Engineer: The target is L-xylulose reductase: MELGLAGRRALVTGAGKGIGRSTVQALHAAGARVVAVSRTQADLDSLVRETQCPGIEPVCVDLGNWEATEKVLSSVGPVDFLVNNAGMALLQPFLEVTKEAFDTSFDVNLRAVMQVSQIIARGLIARGAAGAIVNVSSQASQRAVTNHSVYCSTKGALDMLTKVMALELGPHKIRVNAVNPTVVMTPMGQANWSDPHKAKAMLDRIPLGRFAEVENVVDTILFLLSDRSNMTTGATVPVDGGFLAT

The starting nanobody is: QVQLQESGGGLVQAGGSLRLSCAASGRTVRDLHMGWFRQAPGKEREFVATIIAKVRVTYYTDSVKGRFTISRDNAKNTVYLQMNSLKPDDTAVYYCAADDDYLVEFFGEEDYSYWGQGTQVTVSS

This is the structural model for those sequences.
């Protein structure tokens, strides 16, 4: 499927590992230039080395730091596509949630998304250019999970922020959508779900009978950035094998 | 640009205690996810414990819960692993690991970008 991403420029946060890293690689393979944002310099270095291409521009910044983010990202130049993938999950029983864990989770999972999106959207509007934003949310935005009260809250808020951004940015030809993956079979996911009894209990709730692969999420992200989804905005798109339908 | 140096390994009898230290340079341990992994002879490296950046949230593998405690001393820029009630099965090279990105899961070695060289812990019966 031709997505028409070649020659366009994308910015991806959380680009050092996992879905973010694979998204950078997929965008680059599709001919896009990519600004890869991570706070981990070593991950950015390995990413640039693996692609051996001038099409990936590494940017090392802590997105939890408002002033540093504003300074660095205001100067990256024109960007057509944004993937907000940076996020964290601090797991605590509800009665043991600390102020620091709450604040840090919201700074990264929600406030950073708002700030980076403002920077990119303002640049698009100033140039009169169309664009697309994808927010990496979670099935946890809509399904409660034990010990995830803060994480679920941040992702629920992110789904609503996605809708408001779509409403306000649509007049400027900027589409905004979320992807809501379930358990993704990263190496960590494989270790966490290696117990056949626990895996079976979860898989029985998934109509397609398997956990998602990173590439499943990446493919949906690229589709939502592309003009092939040009009438899709404000959507929260599950990549969960049907989990949320049950 | 983060450099990690483990210390405190050694030989100890079963039931004894040992404290490992991981001194960091280049970055503040407060802003890093810091973890301990171990590798027994002939086995794969496995997760032991982690302490999360900026907050006092910790995670442990099941086999060490209640016996090991991870802690952070920001003034000394050092992370500790206090190991109590040691068993011969705890014999391994212990590695300090760090990462400064925002992670959803903290249990795989691929989640950590910076590594120390390891310190040997040997528990005799």
């Amino acid at each position: 499927m031709e997505l028409g991403l070649a020659g366009r420029r994308a910015l991806v946060t959380g680009a050092g590992k996992g879905i973010g890293r694979s998204t950078v690689q997929a965008l680059h393979a599709a001919g896009a230039r990519v600004v890869a944002v991570s706070r981990t310099q070593a991950d950015l270095d390995s990413l640039v080395r693996e692609t051996q291409c001038p099409g990936i521009e590494p940017v090392c910044v802590d997105l939890g730091n408002w002033e540093a983010t504003e300074k660095v990202l205001s100067s990256v130049g024109p960007v057509d596509f944004l993937v907000n993938n940076a996020g964290m999950a601090l797991l605590q029983p509800f009665l043991e949630v600390t102020k620091e864990a709450f604040d840090t989770s919201f700074d990264v999972n929600l406030r950073a998304v708002m700030q980076v999106s403002q920077i990119i959207a303002r640049g698009l509007i100033a140039r009169g250019a169309a664009g697309a934003i994808v927010n990496v949310s979670s099935q946890a935005s809509q399904r409660a999970v034990t010990n995830h009260s803060v994480y679920c809250s941040t992702k629920g808020a992110l789904d609503m922020l996605t809708k408001v951004m779509a409403l306000e940015l649509g007049p400027h030809k900027i589409r905004v959508n979320a992807v809501n993956p379930t358990v993704v079979m990263t190496p960590m996911g494989q270790a966490n779900w290696s117990d056949p009894h626990k895996a079976k209990a979860m898989l029985d709730r998934i109509p397609l009978g398997r956990f998602a692969e990173v590439e499943n999420v990446v493919d949906t992200i690229l589709f939502l950035l592309s003009d092939r989804s040009n009438m899709t905005t404000g959507a929260t798109v599950p990549v969960d094998g049907g989990f949320l339908a049950t | 640009q983060v450099q990690l140096q483990e210390s405190g390994g050694g030989l100890v009898q079963a039931g004894g205690s040992l404290r490992l230290s991981c001194a960091a340079s280049g970055r503040t341990v407060r802003d890093l996810h810091m973890g301990w992994f171990r590798q027994a002879p002939g086995k794969e490296r496995e997760f032991v414990a982690t302490i999360i950046a900026k907050v006092r949230v910790t995670y442990y593998t099941d086999s060490v819960k209640g016996r090991f405690t991870i802690s952070r001393d920001n003034a000394k820029n050092t992370v500790y692993l206090q190991m109590n009630s040691l068993k011969p099965d705890d014999t391994a090279v212990y590695y300090c690991a760090a990462d400064d990105d925002y992670l959803v899961e903290f249990f795989g070695e691929e989640d950590y970008s910076y590594w120390g060289q390891g310190t040997q812990v040997t528990v005799s019966s």

How does it sit?

Analyst: Every structure and binding outcome here is a computer prediction, with nothing measured. Numbering runs sequentially along each chain.

CDR3 makes most of the contacts. Its Asp99, Asp100 and Asp101 meet a polar target patch of Lys17, Ser38, Arg39 and Thr40, while its Tyr102 lies among the target's Arg39, Met88 and Val108. CDR2 rests against the target's Leu90 and Leu91.

Engineer: What about changing binder tyrosine 59 to glutamate, tyrosine 102 to lysine and tyrosine 114 to valine?

Analyst: Tyr59 hydrogen-bonds to the target's Leu91 backbone, Tyr102 to its Arg39, Asp62 and Gly64, and Tyr114 covers its Thr40 and Ala42. Predicted affinity falls sharply. No reliable binding arrangement emerges. Losing three rings probably removes much of the packing, though no single change can be blamed.

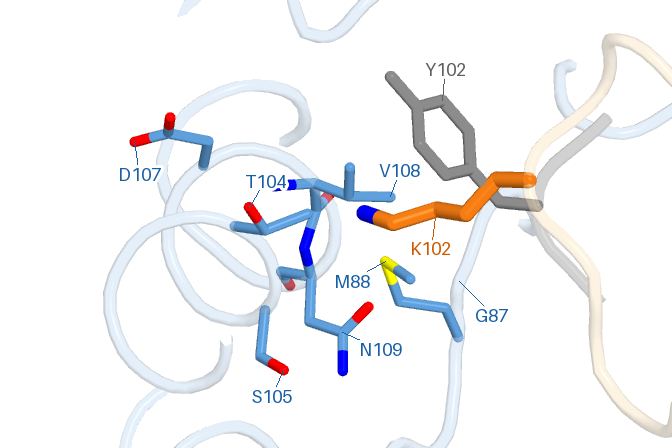
Tyrosine 102 (gray) to lysine (orange), overlaid on the starting pose, with target residues including Met88 and Val108 in blue. In every panel, a dashed line is a polar contact in that particular model; the discussion ignores those that don't recur across predictions.

Engineer: And phenylalanine 106 to tyrosine?

Analyst: Phe106 only grazes target Ala89. The variant scores above the start and becomes the current lead. The added hydroxyl hydrogen-bonds to Ala89's backbone, which likely explains the gain, even as binder Lys54 loses a salt bridge to target Asp62.

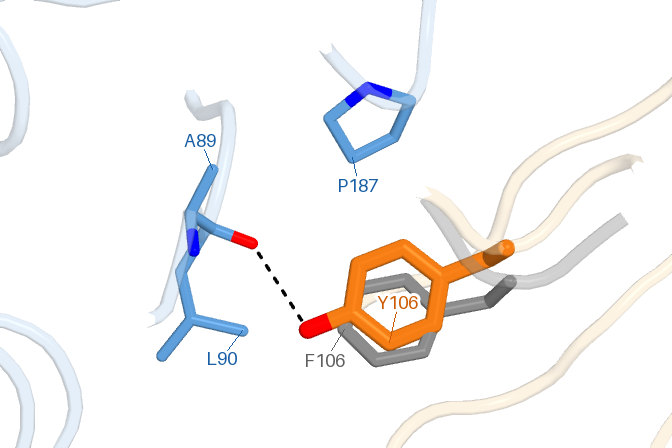
Phenylalanine 106 to tyrosine, beside target Ala89, Leu90 and Pro187.

Engineer: From there, lysine 54 to arginine with aspartate 111 to tyrosine?

Analyst: Lys54 sits near the target's similarly charged Arg39, and Asp111 hardly reaches its Lys17. Computed binding goes up, so both changes stay. Tyr111 lies against Lys17, while Arg54 has no lasting contact. Added packing, reduced repulsion or both could be responsible.

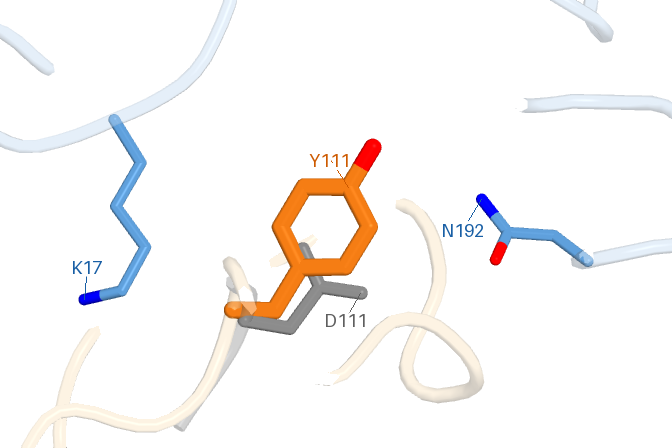
Aspartate 111 to tyrosine, with target Lys17 and Asn192.

Engineer: Tyrosine 59 to tryptophan with glutamate 105 to threonine?

Analyst: Tyr59 both touches and hydrogen-bonds to target Leu91, and Glu105 now bonds to target Asn192. The pair is predicted to be severely damaging. Trp59 still touches Leu91, but both hydrogen bonds vanish and Thr105 loses contact. Either loss may matter.

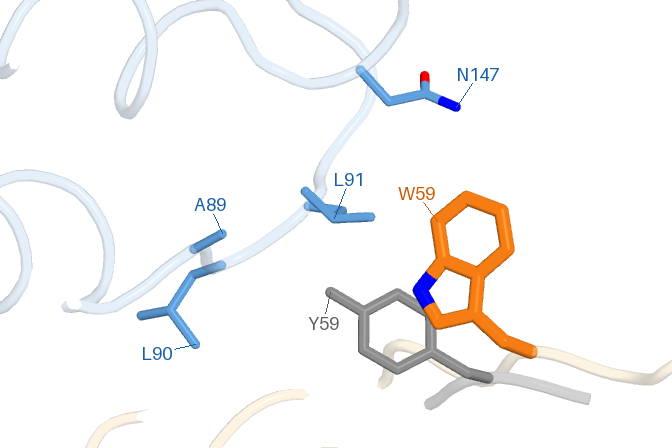
Tyrosine 59 to tryptophan, near target Leu90 and Leu91.

Engineer: How about aspartate 100 to serine and glutamate 105 to asparagine?

Analyst: Asp100 hydrogen-bonds to the target's Arg39 and Thr40, and Glu105 to its Asn192. This variant outperforms the current lead in silico and replaces it. Ser100 keeps those bonds and adds one to Arg39's backbone, while Asn105 settles against target Met188. Elsewhere, binder Arg56 gains a salt bridge and Tyr106 loses its hydrogen bond. Thinning the loop's negative charge may help, but neither change is isolated.

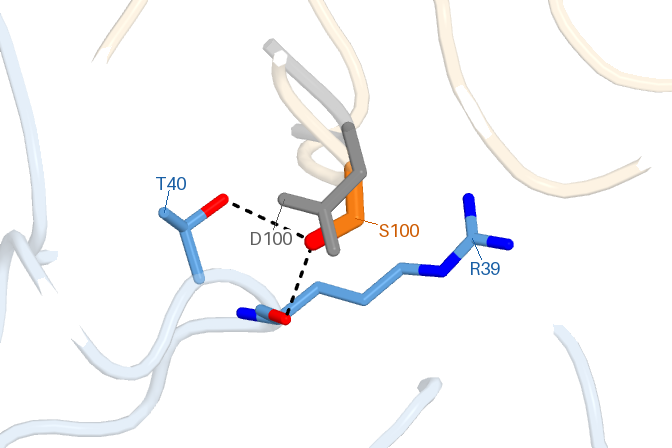
Aspartate 100 to serine, with target Arg39 and Thr40.

Engineer: What does arginine 56 to lysine do?

Analyst: Arg56's salt bridge is to target Glu100. The change is predicted to be tolerated, with no real gain, and is not kept. Lys56 finds no stable partner, suggesting the bridge contributes little.

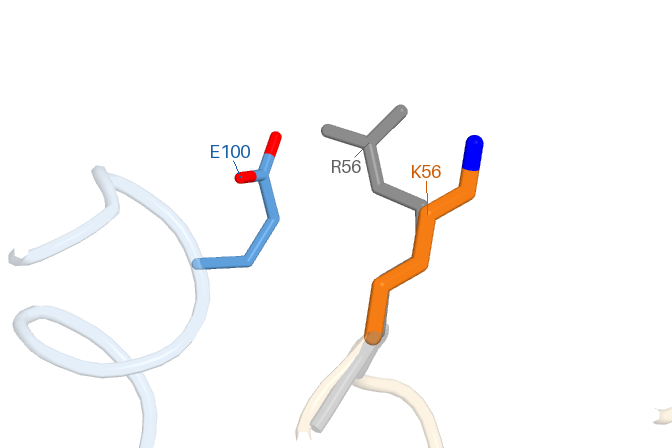
Arginine 56 to lysine, with target Glu100.

Engineer: Aspartate 99 to glycine, tyrosine 106 to valine and serine 113 to leucine?

Analyst: Asp99 pairs with the target's Lys17 and bonds to its Thr40, Tyr106 leans on its Leu90, and Ser113 bonds to its Lys17 and Asp43. Computed binding goes down steeply, and the nanobody cannot be placed with confidence. Glycine and leucine cannot supply those polar side-chain contacts, a plausible cause, though the lost ring may count too.

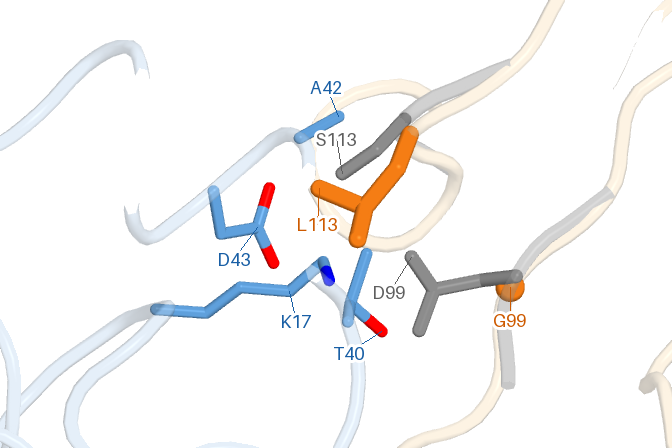
Serine 113 to leucine and aspartate 99 to glycine, overlaid on the earlier pose near target Lys17, Thr40 and Asp43.

Engineer: Alanine 53 to glycine with leucine 103 to glutamine?

Analyst: Ala53 has no regular contact. Leu103 touches the target's Lys17 and bonds backbone to backbone with its Ala89. Predicted affinity rises, and both changes carry forward. Gln103 keeps only the backbone bond, and Gly53 stays out of contact. Binder Val55 gains packing against target Leu90 and Ala101, while Arg56 and Tyr111 lose their target contacts. CDR2 may settle better, but that is uncertain.

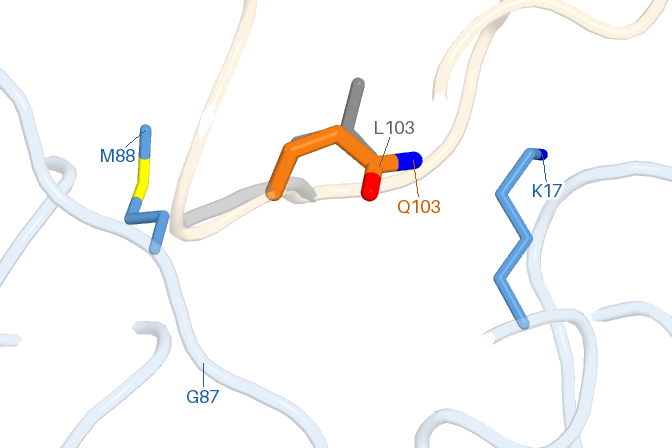
Leucine 103 to glutamine, near target Lys17, Gly87 and Met88.

Engineer: Then tyrosine 59 to leucine and glutamine 103 to tryptophan?

Analyst: Those residues hold the target's backbone at Leu91 and Ala89, respectively. The variant scores below the current lead. Trp103 adds packing against the target's Gly16 and Lys17 and a backbone bond to its Gly87, yet Leu59 scarcely reaches Leu91. Every replacement of Tyr59 so far accompanies a decline, which suggests it matters, although it never changes alone.

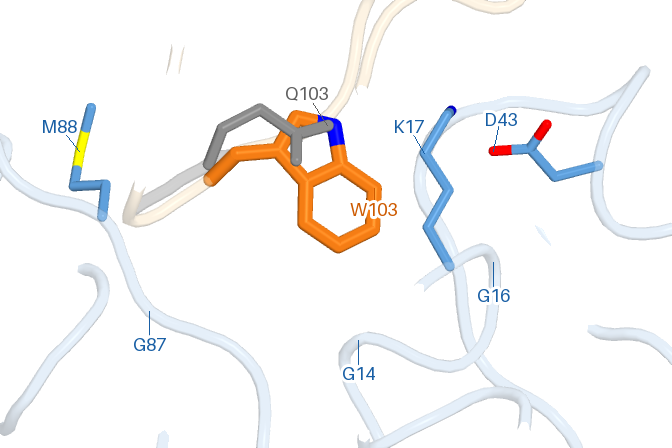
Glutamine 103 to tryptophan, near target Gly16, Lys17 and Gly87.

Engineer: Valine 104 to glutamate?

Analyst: Val104 rests on target Met88. Computed binding holds level, so valine stays. Glu104 keeps that contact and adds a hydrogen bond to the target's Tyr151 and a salt bridge to its Lys155. The cost of stripping water from a carboxylate may cancel those gains.

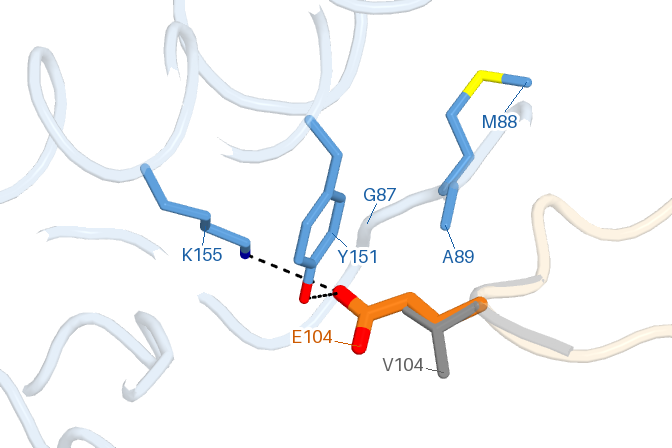
Valine 104 to glutamate, with target Met88, Tyr151 and Lys155.

Engineer: What about tyrosine 102 to phenylalanine and tyrosine 114 to phenylalanine?

Analyst: Besides packing, Tyr102 hydrogen-bonds to the target's Asp62, and Tyr114 to its Ala42 backbone. The variant underperforms badly in silico. The rings keep most of their packing, but both bonds disappear, and binder positions 99 and 114 let go of target Thr40. Only two hydroxyls are removed, so at least one appears important.

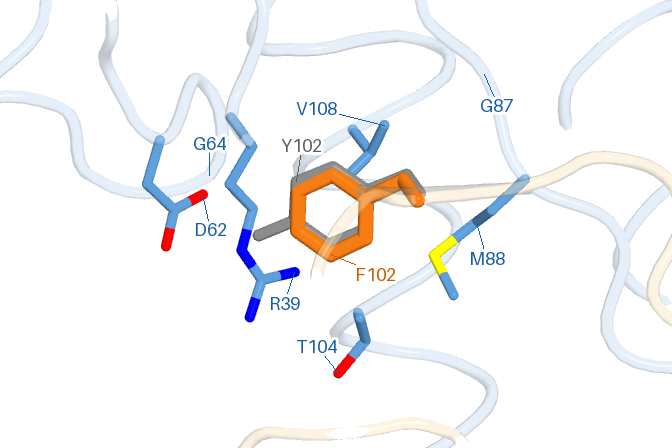
Tyrosine 102 to phenylalanine, among target Arg39, Asp62, Met88 and Val108.

Engineer: Histidine 33 to asparagine?

Analyst: His33, in CDR1, has no persistent target contact. Predicted affinity is essentially unchanged, and the current lead stands. Asn33 has none either, which fits that result.

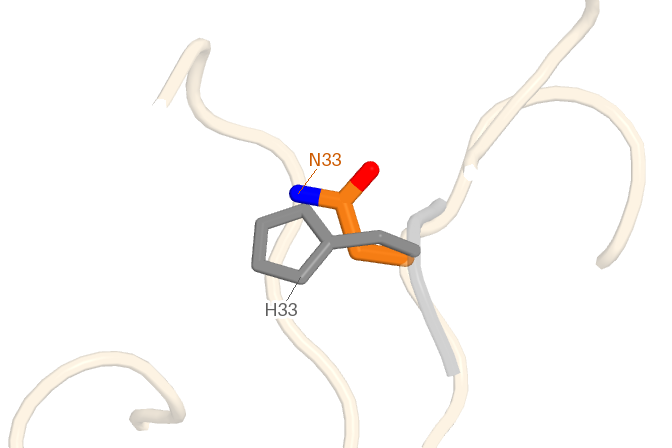
Histidine 33 to asparagine, with no target residue close enough to draw.

Engineer: And histidine 33 to asparagine together with arginine 30 to aspartate and arginine 56 to glycine?

Analyst: None of the three consistently touches the target in the current lead. The combination is predicted to be advantageous and is adopted. The new residues also stay out of contact, but binder Asp31 gains a salt bridge to target Arg39, and Tyr106 regains its bond to target Ala89. The effect seems indirect, perhaps through loop shape or charge. Since Asn33 alone is neutral, one or both arginine changes are probably involved.

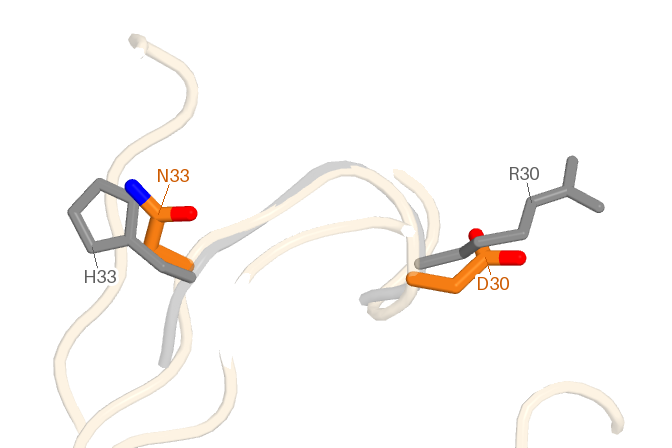
Arginine 30 to aspartate and histidine 33 to asparagine, with no target residue near enough to show.

Engineer: Tyrosine 106 to aspartate?

Analyst: Tyr106 has that bond to the target's Ala89 backbone. The variant scores far below the current lead. Asp106 touches target Met188 instead, and binder Asp101 loses its bond to target Ser38 and its packing against Arg39. Aspartate is probably too short to stand in, and like phenylalanine and valine it lacks the donor hydroxyl.

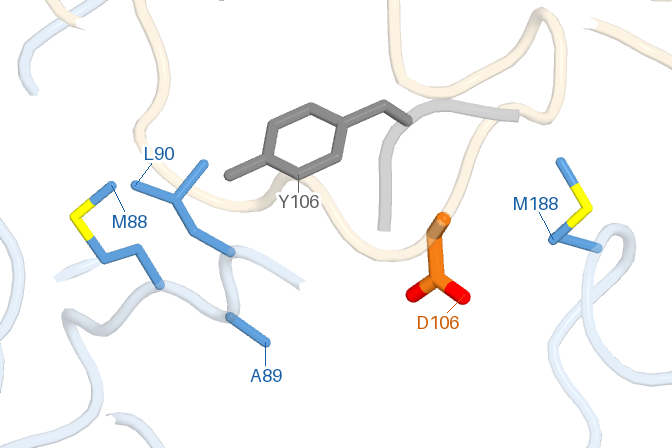
Tyrosine 106 to aspartate, near target Ala89, Leu90 and Met188.

Engineer: Serine 100 to aspartate with glutamate 110 to aspartate?

Analyst: Ser100 bonds to the target's Arg39 and Thr40, while Glu110 brushes its Lys17, Thr186 and Met188. Predicted affinity falls a long way. Asp110 lies against Met188, Asp100 lacks serine's extra bond to Arg39's backbone, and binder Asp99 releases Thr40. Restoring three consecutive aspartates near target Asp43 may be unfavorable. That agrees with the earlier serine result, though neither variant isolates position 100.

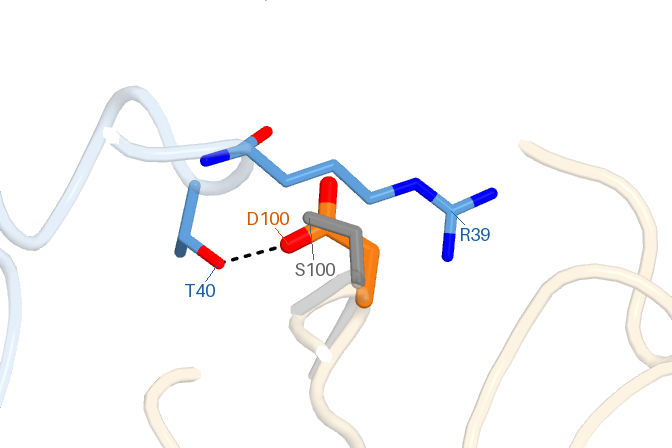
Serine 100 to aspartate, beside target Arg39 and Thr40.

Engineer: Which design comes out best overall?

Analyst: The one carrying Asp30, Asn33, Gly53, Arg54, Gly56, Ser100, Gln103, Asn105, Tyr106 and Tyr111. Its predicted binding is far above the start's, and its interface is modelled with confidence.

Its sequence is: QVQLQESGGGLVQAGGSLRLSCAASGRTVDDLNMGWFRQAPGKEREFVATIIGRVGVTYYTDSVKGRFTISRDNAKNTVYLQMNSLKPDDTAVYYCAADSDYQVNYFGEEYYSYWGQGTQVTVSS

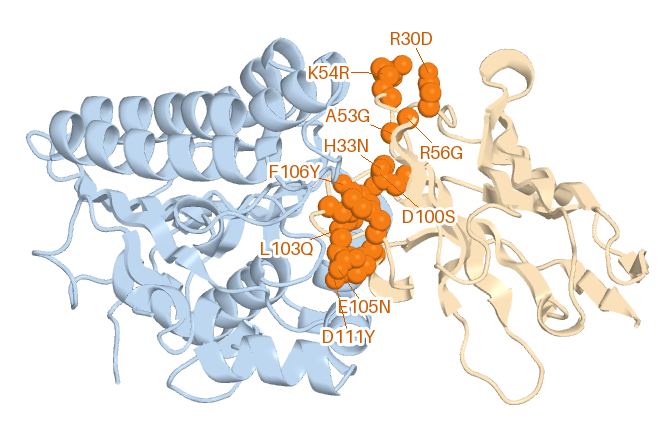
The final complex, with the target pale blue, the binder pale orange and side chains that differ from the start as orange spheres.

Engineer: So what does this target want from a binder?

Analyst: The predictions favor tyrosines that can hydrogen-bond: binder position 106 to the target's Ala89, 59 to its Leu91, 102 to its Asp62 and 114 to its Ala42. The last three also pack with their rings, but only 106 is supported by single changes.

At the target's polar patch around Lys17, Arg39 and Thr40, they favor binder aspartates at 31, 99 and 101 and small hydroxyl side chains at 100 and 113. Hydrophobic binder residues complete the modelled interface, with Ile52 and Val55 on the target's Leu90, Val104 on its Met88, and Phe47 and Phe107 on its Met188.

Binder positions 33, 56 and 104 tolerate the replacements tried. The predictions disfavor stripping those tyrosines of rings or hydroxyls, placing aspartate at 106 and probably at 100, and likely also losing the polar side chains at 99 and 113.